Engineer: The binder covers a mostly helical surface, with adjoining loops, on a DUF1893 domain-containing protein from a Clostridiales bacterium.

The target sequence is: MRDLEIATERLKQSSHSLVIAKQGRILMSRQDGGIRPLFNTLSELGEDMRGSCVADKVIGKAAAALCVLGGVKGVYTPVMSRDAKGLLADNGIIHSTTLLVPGILNKDRSDLCPLEKLTADTDDYKDIYSIVKEFLGRPI

The starting nanobody is: QVQLQESGGGLVQPGGSLRLSCAASGDISGILLMGWYRQSPGKQRELVATIDDDDFTFHVYSVKGRFTISRENAKNAWYLQMNSLKPEDTGVYYCHALFIGFGSSWGQGTQVTVSS

Structure prediction before any mutation:
């Protein structure tokens, strides 16, 4: 898949945390970490996100759900959680990872990442979207 | 199924204003994001603005400060207020609904013509 290869190669450059490619072109790239860049992509790309490929430094359950909602066709990440893999597979999204983990850990590796805990009990995409909005501090 | 119908287009002089409306009928409960897109003759359709179910908005750079997307929940309606119109804003404007579960719906479009 050419768009996935394009996004993946750009992500492996040291400065990028999120790359989105479609029709042989980079639509968007960001250097900021966390889920906020991917979350903002839904509004900033709109329908252009449909059929794109996403490369992100870390894909947990919440990030996978955002890719599903955006109509993404392919995902690469060096680190993918088991729940993220399940969501992507269930929605027919091509996915590739270097490391599959039970769950995404926080920076100190002492506990699960907050979004992993907040989304643990739901696979409903609307619920997950709302959880991410609240986590990021946007009005609901 | 959701049906979208745009209105409010027309002919206007440069510097003028128009307000586009998008009325939705049918089951709107699954709409995640509403957007306005436009298509000039001979060009690809492009995003203009989006609004989510909490009134968070995004406007593309070329219209920022001039156009405002909004909604009125009581009427199941969305709007695009277009101020300081320029000839390059000429095109067919489409309302678009993105649904949870990968579906989307488009309106039929409304023509906006900005000419001196």
């Amino acid at each position: 898949m050419r768009d996935l290869e394009i996004a993946t190669e750009r992500l492996k450059q040291s400065s990028h945390s999120l790359v989105i490619a479609k029709q042989g072109r980079i639509l968007m790239s960001r250097q900021d970490g966390g889920i906020r860049p991917l979350f903002n992509t839904l509004s900033e790309l709109g329908e252009d996100m449909r059929g794109s490929c996403v490369a992100d430094k870390v894909i947990g359950k919440a990030a996978a759900a955002l890719c599903v909602l955006g109509g993404v066709k392919g995902v690469y990440t060096p680190v993918m959680s088991r729940d993220a893999k399940g969501l992507l597979a269930d929605n027919g999204i091509i996915h590739s990872t270097t490391l599959l983990v039970p769950g995404i850990l926080n920076k100190d590796r002492s506990d699960l990442c907050p979004l992993e805990k907040l989304t643990a009990d739901t696979d409903d995409y609307k619920d997950i979207y709302s959880i991410v909005k609240e986590f990021l501090g946007r009005p609901i | 199924q959701v049906q979208l119908q745009e209105s409010g287009g027309g002919l206007v002089q440069p510097g003028g204003s128009l307000r586009l409306s998008c009325a939705a009928s049918g089951d709107i409960s699954g709409i995640l994001l509403m957007g306005w897109y436009r298509q000039s003759p001979g060009k690809q359709r492009e995003l203009v603005a989006t609004i989510d179910d909490d009134d968070f908005t995004f406007h593309v750079y070329s219209v920022k400060g001039r156009f405002t997307i909004s909604r009125e929940n009581a009427k199941n309606a969305w709007y695009l207020q277009m101020n300081s119109l320029k000839p390059e804003d000429t095109g067919v404007y489409y309302c678009h609904a993105l649904f949870i579960g990968f579906g989307s719906s488009w309106g039929q479009g409304t023509q906006v013509t900005v000419s001196s």

How do they meet?

Analyst: Numbering runs sequentially along each chain, without an antibody scheme. The binder's framework lies against target E44, L45 and E47, its CDR2 aspartates face target K126 and K133, and CDR1 reaches target L69 and Y129, with CDR3 alongside. All structures and changes in binding here come from calculation rather than measurement. Each variant is compared with the template, the best design so far.

Engineer: What does F58->S in CDR2 do?

Analyst: The variant is predicted to bind worse. The phenylalanine rests against target S43 and E44, and with serine there is no reliable placement of the binder. Such a small side chain probably cannot cover that stretch of helix.

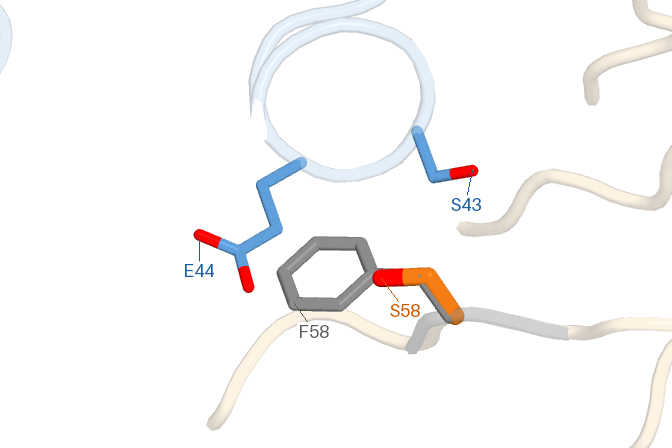
F58->S is overlaid on the template's pose near target S43 and E44, with the old side chain gray, the new one orange and target residues blue. Here and below, any dashes link polar atoms that lie close in one sampled model; some don't hold up in repeat predictions, and the text doesn't count them.

Engineer: And F56->G, in the same loop?

Analyst: The calculation disfavors it. Glycine removes the ring lying against target R138, and the pose becomes uncertain. Aromatic faces pair well with arginine's flat, charged group, which may be what is lost.

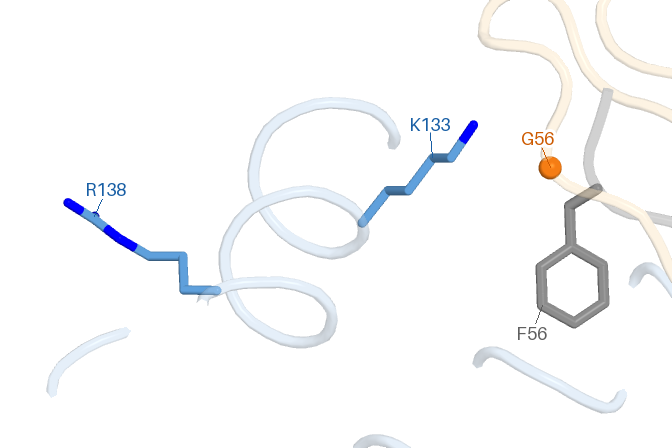
F56->G is shown with target K133 and R138.

Engineer: How does D54->Q, also in CDR2, fare?

Analyst: It is predicted to be harmful. The aspartate forms a salt bridge with target K133 and touches target I140, while the variant has no dependable pose. Glutamine is both neutral and longer, so either charge or fit could be responsible.

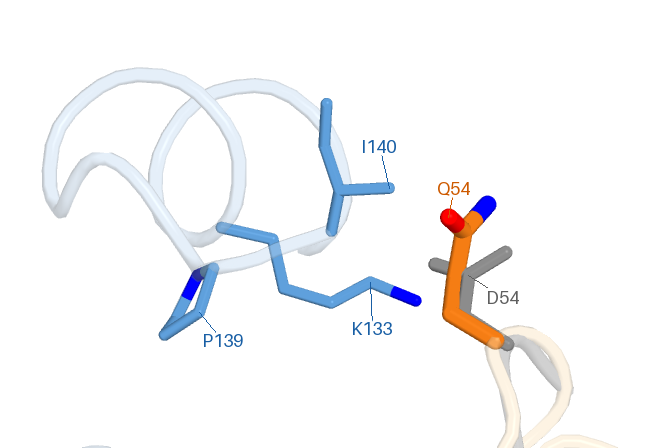
D54->Q is shown with target K133, P139 and I140.

Engineer: What about L33->W in CDR1?

Analyst: Binding is predicted to be worse. The leucine only grazes target L42 and S43, and tryptophan leaves the binder's position unclear. There may be too little room for its large ring system.

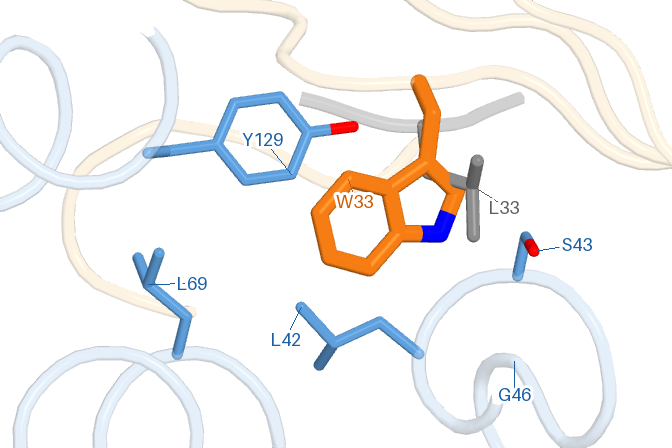
L33->W is shown with target L42, S43, G46, L69 and Y129.

Engineer: Back in CDR2, what comes of D54->S?

Analyst: It is predicted to be harmless but no improvement, so the starting design remains the template. Serine trades the salt bridge for hydrogen bonds to target K133 and the backbone of target I140. Elsewhere, binder F56 gains contact with target S43, while binder F102 leaves target V68. The charge therefore seems dispensable, suggesting that glutamine's difficulty lies in its length.

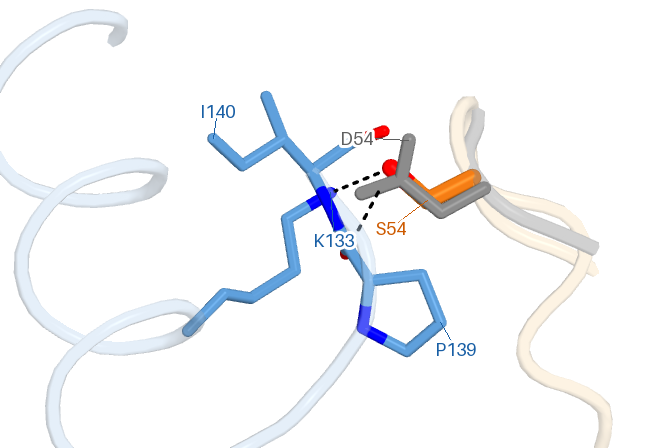
D54->S is shown with target K133, P139 and I140.

Engineer: What happens with G101->S in CDR3?

Analyst: This variant is predicted to bind better and becomes the template. Neither residue keeps a consistent contact with the target, but neighboring binder I100 now leans on target Y125. The benefit may be indirect, with serine restricting a loop that glycine leaves flexible.

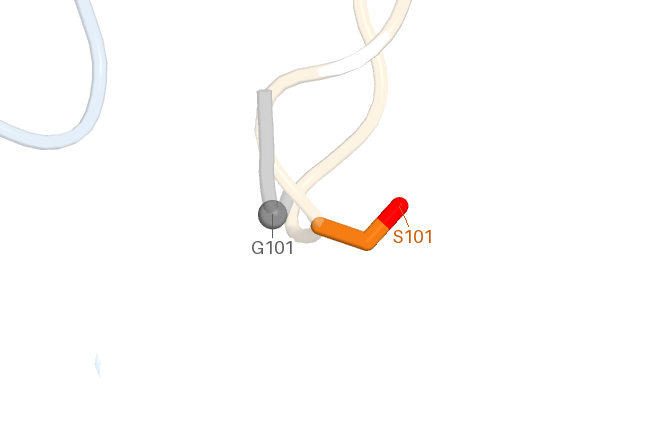
G101->S is shown with no target residue near enough to draw.

Engineer: And S104->K, further along CDR3?

Analyst: It is strongly disfavored by the calculation. The serine just brushes target E47 and R50, and no trustworthy pose emerges with lysine. Although lysine could in principle pair with the glutamate, it may be repelled by the arginine or crowd the binder residues already around that glutamate.

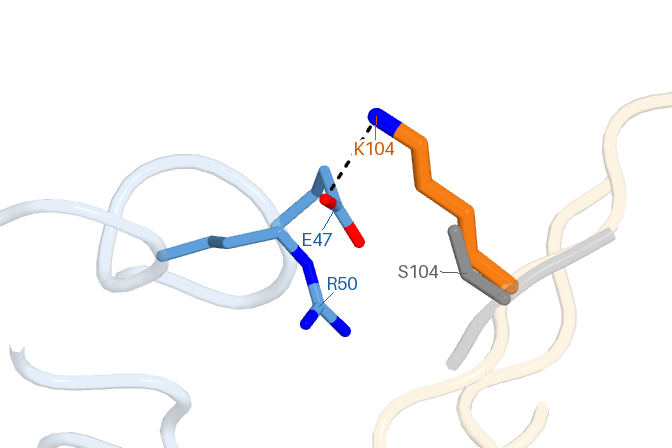
S104->K is shown with target E47 and R50.

Engineer: What does D52->S do in CDR2?

Analyst: The replacement is predicted to be harmful. In this template, the aspartate hydrogen-bonds to target Y129 and forms a salt bridge with target R138. The variant's contacts cannot be assigned, but serine plausibly lacks the reach and charge to serve both partners.

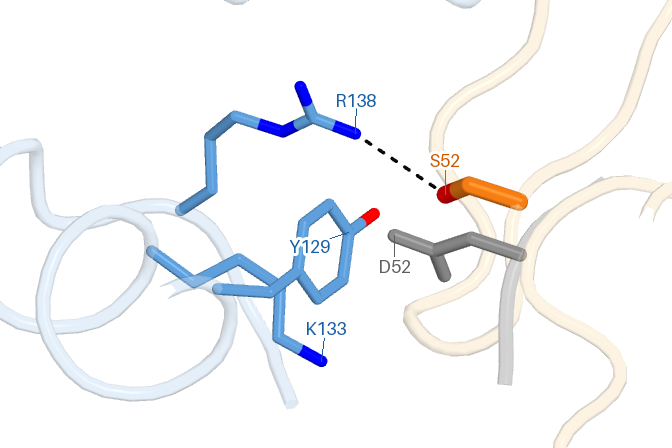
D52->S is shown with target Y129, K133 and R138.

Engineer: How about L32->I in CDR1?

Analyst: It is predicted to bind far better, and it joins S101 in the template. Like leucine, isoleucine sits against target L69 and Y129, so the contact changes lie elsewhere. Binder I100 exchanges its packing against target Y125 for a hydrogen bond from its backbone and reaches target Y129, while binder S104 hydrogen-bonds to target E47. Hydrogen bonds from binder D52 to target Y129 and from the binder's F102 backbone to target R50 disappear. Branching nearer the backbone may reseat the loops on this hydrophobic patch, though these mixed changes do not clearly explain so large a gain.

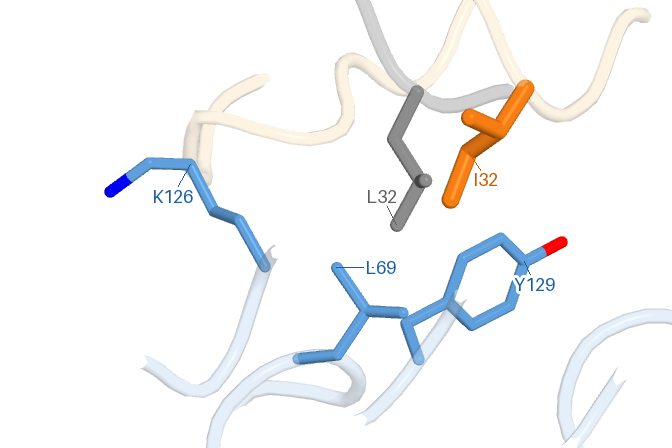
L32->I is shown with target L69, K126 and Y129.

Engineer: What about T50->P at the start of CDR2?

Analyst: Far worse binding is predicted. The threonine hydrogen-bonds to the backbone of target S43, and the proline variant finds no convincing position. Proline cannot donate a hydrogen bond and may also distort the strand leading into the loop.

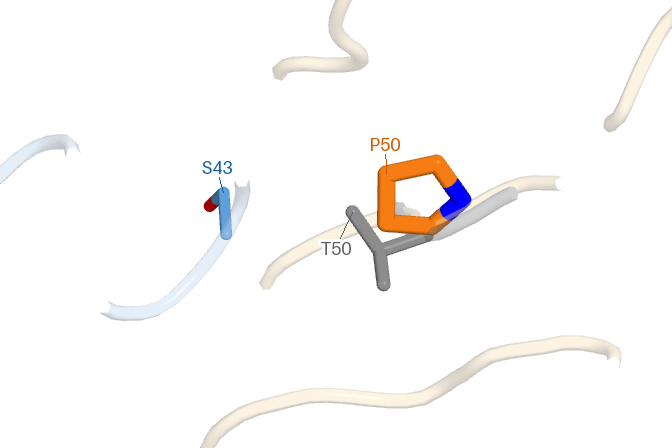
T50->P is overlaid on the template's pose beside target S43.

Engineer: And L98->D in CDR3?

Analyst: That is predicted to be very harmful. The leucine makes only glancing contact with target E47 and R50, yet the pose is unresolved with aspartate. A negative charge near the target glutamate could be costly, or the leucine may support the shape of its own loop.

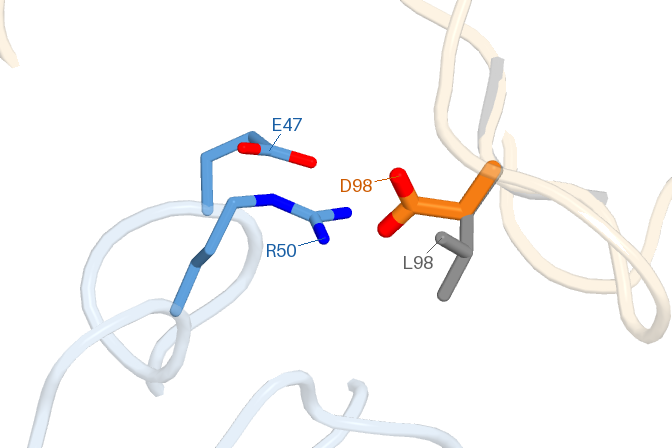
L98->D is overlaid on the template's pose near target E47 and R50.

Engineer: How does F102->G in that loop fare?

Analyst: The calculation favors it, and it is carried into the template. By this stage the phenylalanine has no lasting target contact, whereas glycine restores the hydrogen bond from the binder's backbone to target R50. Binder S104 loses its bond to target E47. Shedding the ring and freeing the backbone probably helps the loop approach the arginine.

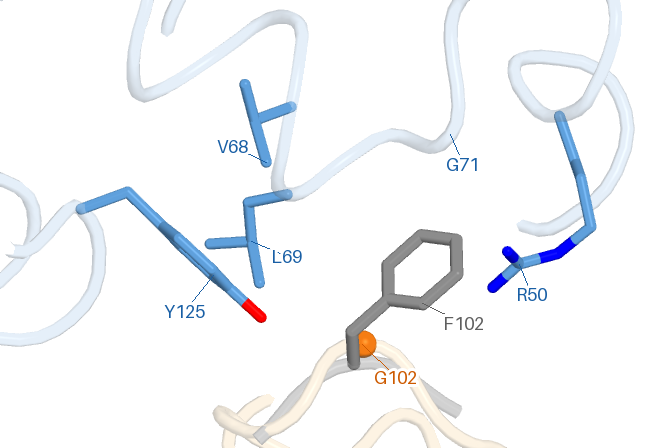
F102->G is shown with target R50, V68, L69, G71 and Y125.

Engineer: What comes of I100->N, also in CDR3?

Analyst: The variant is predicted to bind worse. Isoleucine nestles against target L69, K126 and Y129, while asparagine merely skims target L69, Y125 and K126. Binder I32, L33 and L47 also lose contact with target Y129, S43 and L45, respectively. New contacts from binder S29 and I32 to target K126, and from binder D52 to target K133, apparently do not compensate. A polar amide seems poorly suited to this largely nonpolar patch.

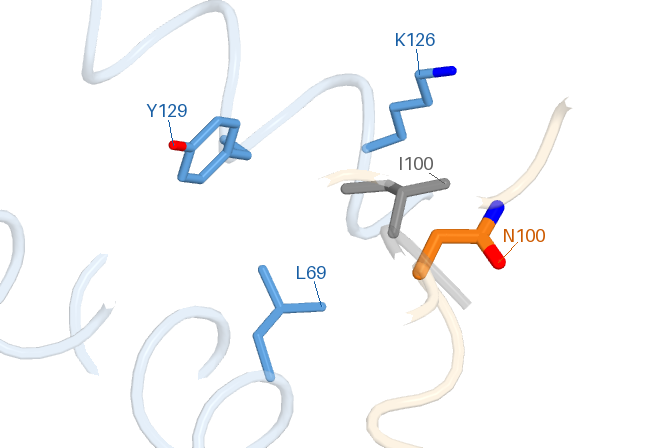
I100->N is shown with target L69, K126 and Y129.

Engineer: What does F56->L do in CDR2?

Analyst: It is disfavored by the calculation. The ring's contact with target R138 goes, and leucine finds no stable partner. Together with the glycine variant, this suggests that the aromatic face matters beyond simple hydrophobicity.

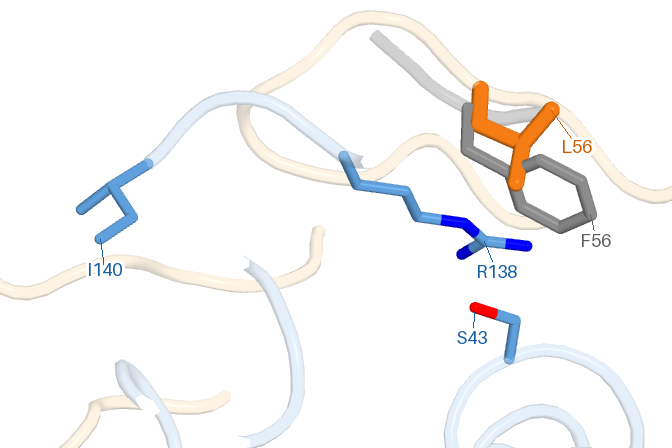
F56->L is shown with target S43, R138 and I140.

Engineer: And I100->K in CDR3?

Analyst: It is predicted to be harmful. Lysine stays against target K126 and adds a hydrogen bond to target S130, but gives up target L69 and Y129. As with asparagine, lost hydrophobic packing is the likely cost, and the neighboring positive charges may add to it.

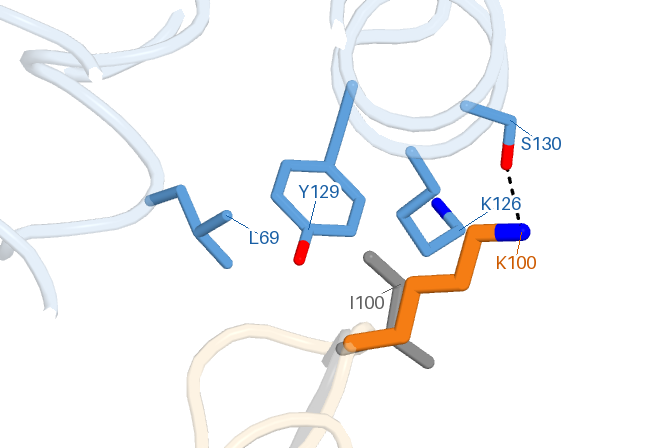
I100->K is shown with target L69, K126, Y129 and S130.

Engineer: Which design comes out best overall?

Analyst: The one carrying L32->I + G101->S + F102->G. It is predicted to bind far better than the start, with a confidently modelled interface.

Its sequence is: QVQLQESGGGLVQPGGSLRLSCAASGDISGIILMGWYRQSPGKQRELVATIDDDDFTFHVYSVKGRFTISRENAKNAWYLQMNSLKPEDTGVYYCHALFISGGSSWGQGTQVTVSS

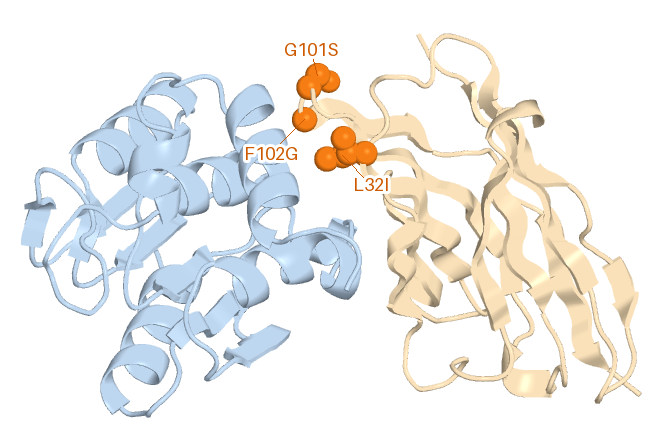
The final complex shows the target in pale blue and the binder in pale orange, with side chains that differ from the start as orange spheres.

Engineer: What does this target want from a binder?

Analyst: The predictions favor branched hydrophobic side chains against target L69 and Y129, specifically isoleucine at binder positions 32 and 100. Beside them, they favor the small S101 and G102, whose backbones hydrogen-bond to target Y125 and R50 in the final model.

In CDR2, they favor aromatic rings at 56, against target R138, and at 58, over target S43 and E44. They also favor keeping T50 for the backbone of target S43 and D52 for target R138, while position 54 accepts a short polar residue, aspartate or serine, facing target K133. Binder D53 pairs with that lysine too, and binder Y37, H96 and W106 surround target E47, though no variant tests them.

The calculations argue against polar or charged replacements at binder position 100, proline at 50 and glutamine at 54. They also disfavor tryptophan at 33, aspartate at 98 and lysine at 104, so a position in light contact with the target should not be assumed to have room for bulk or charge.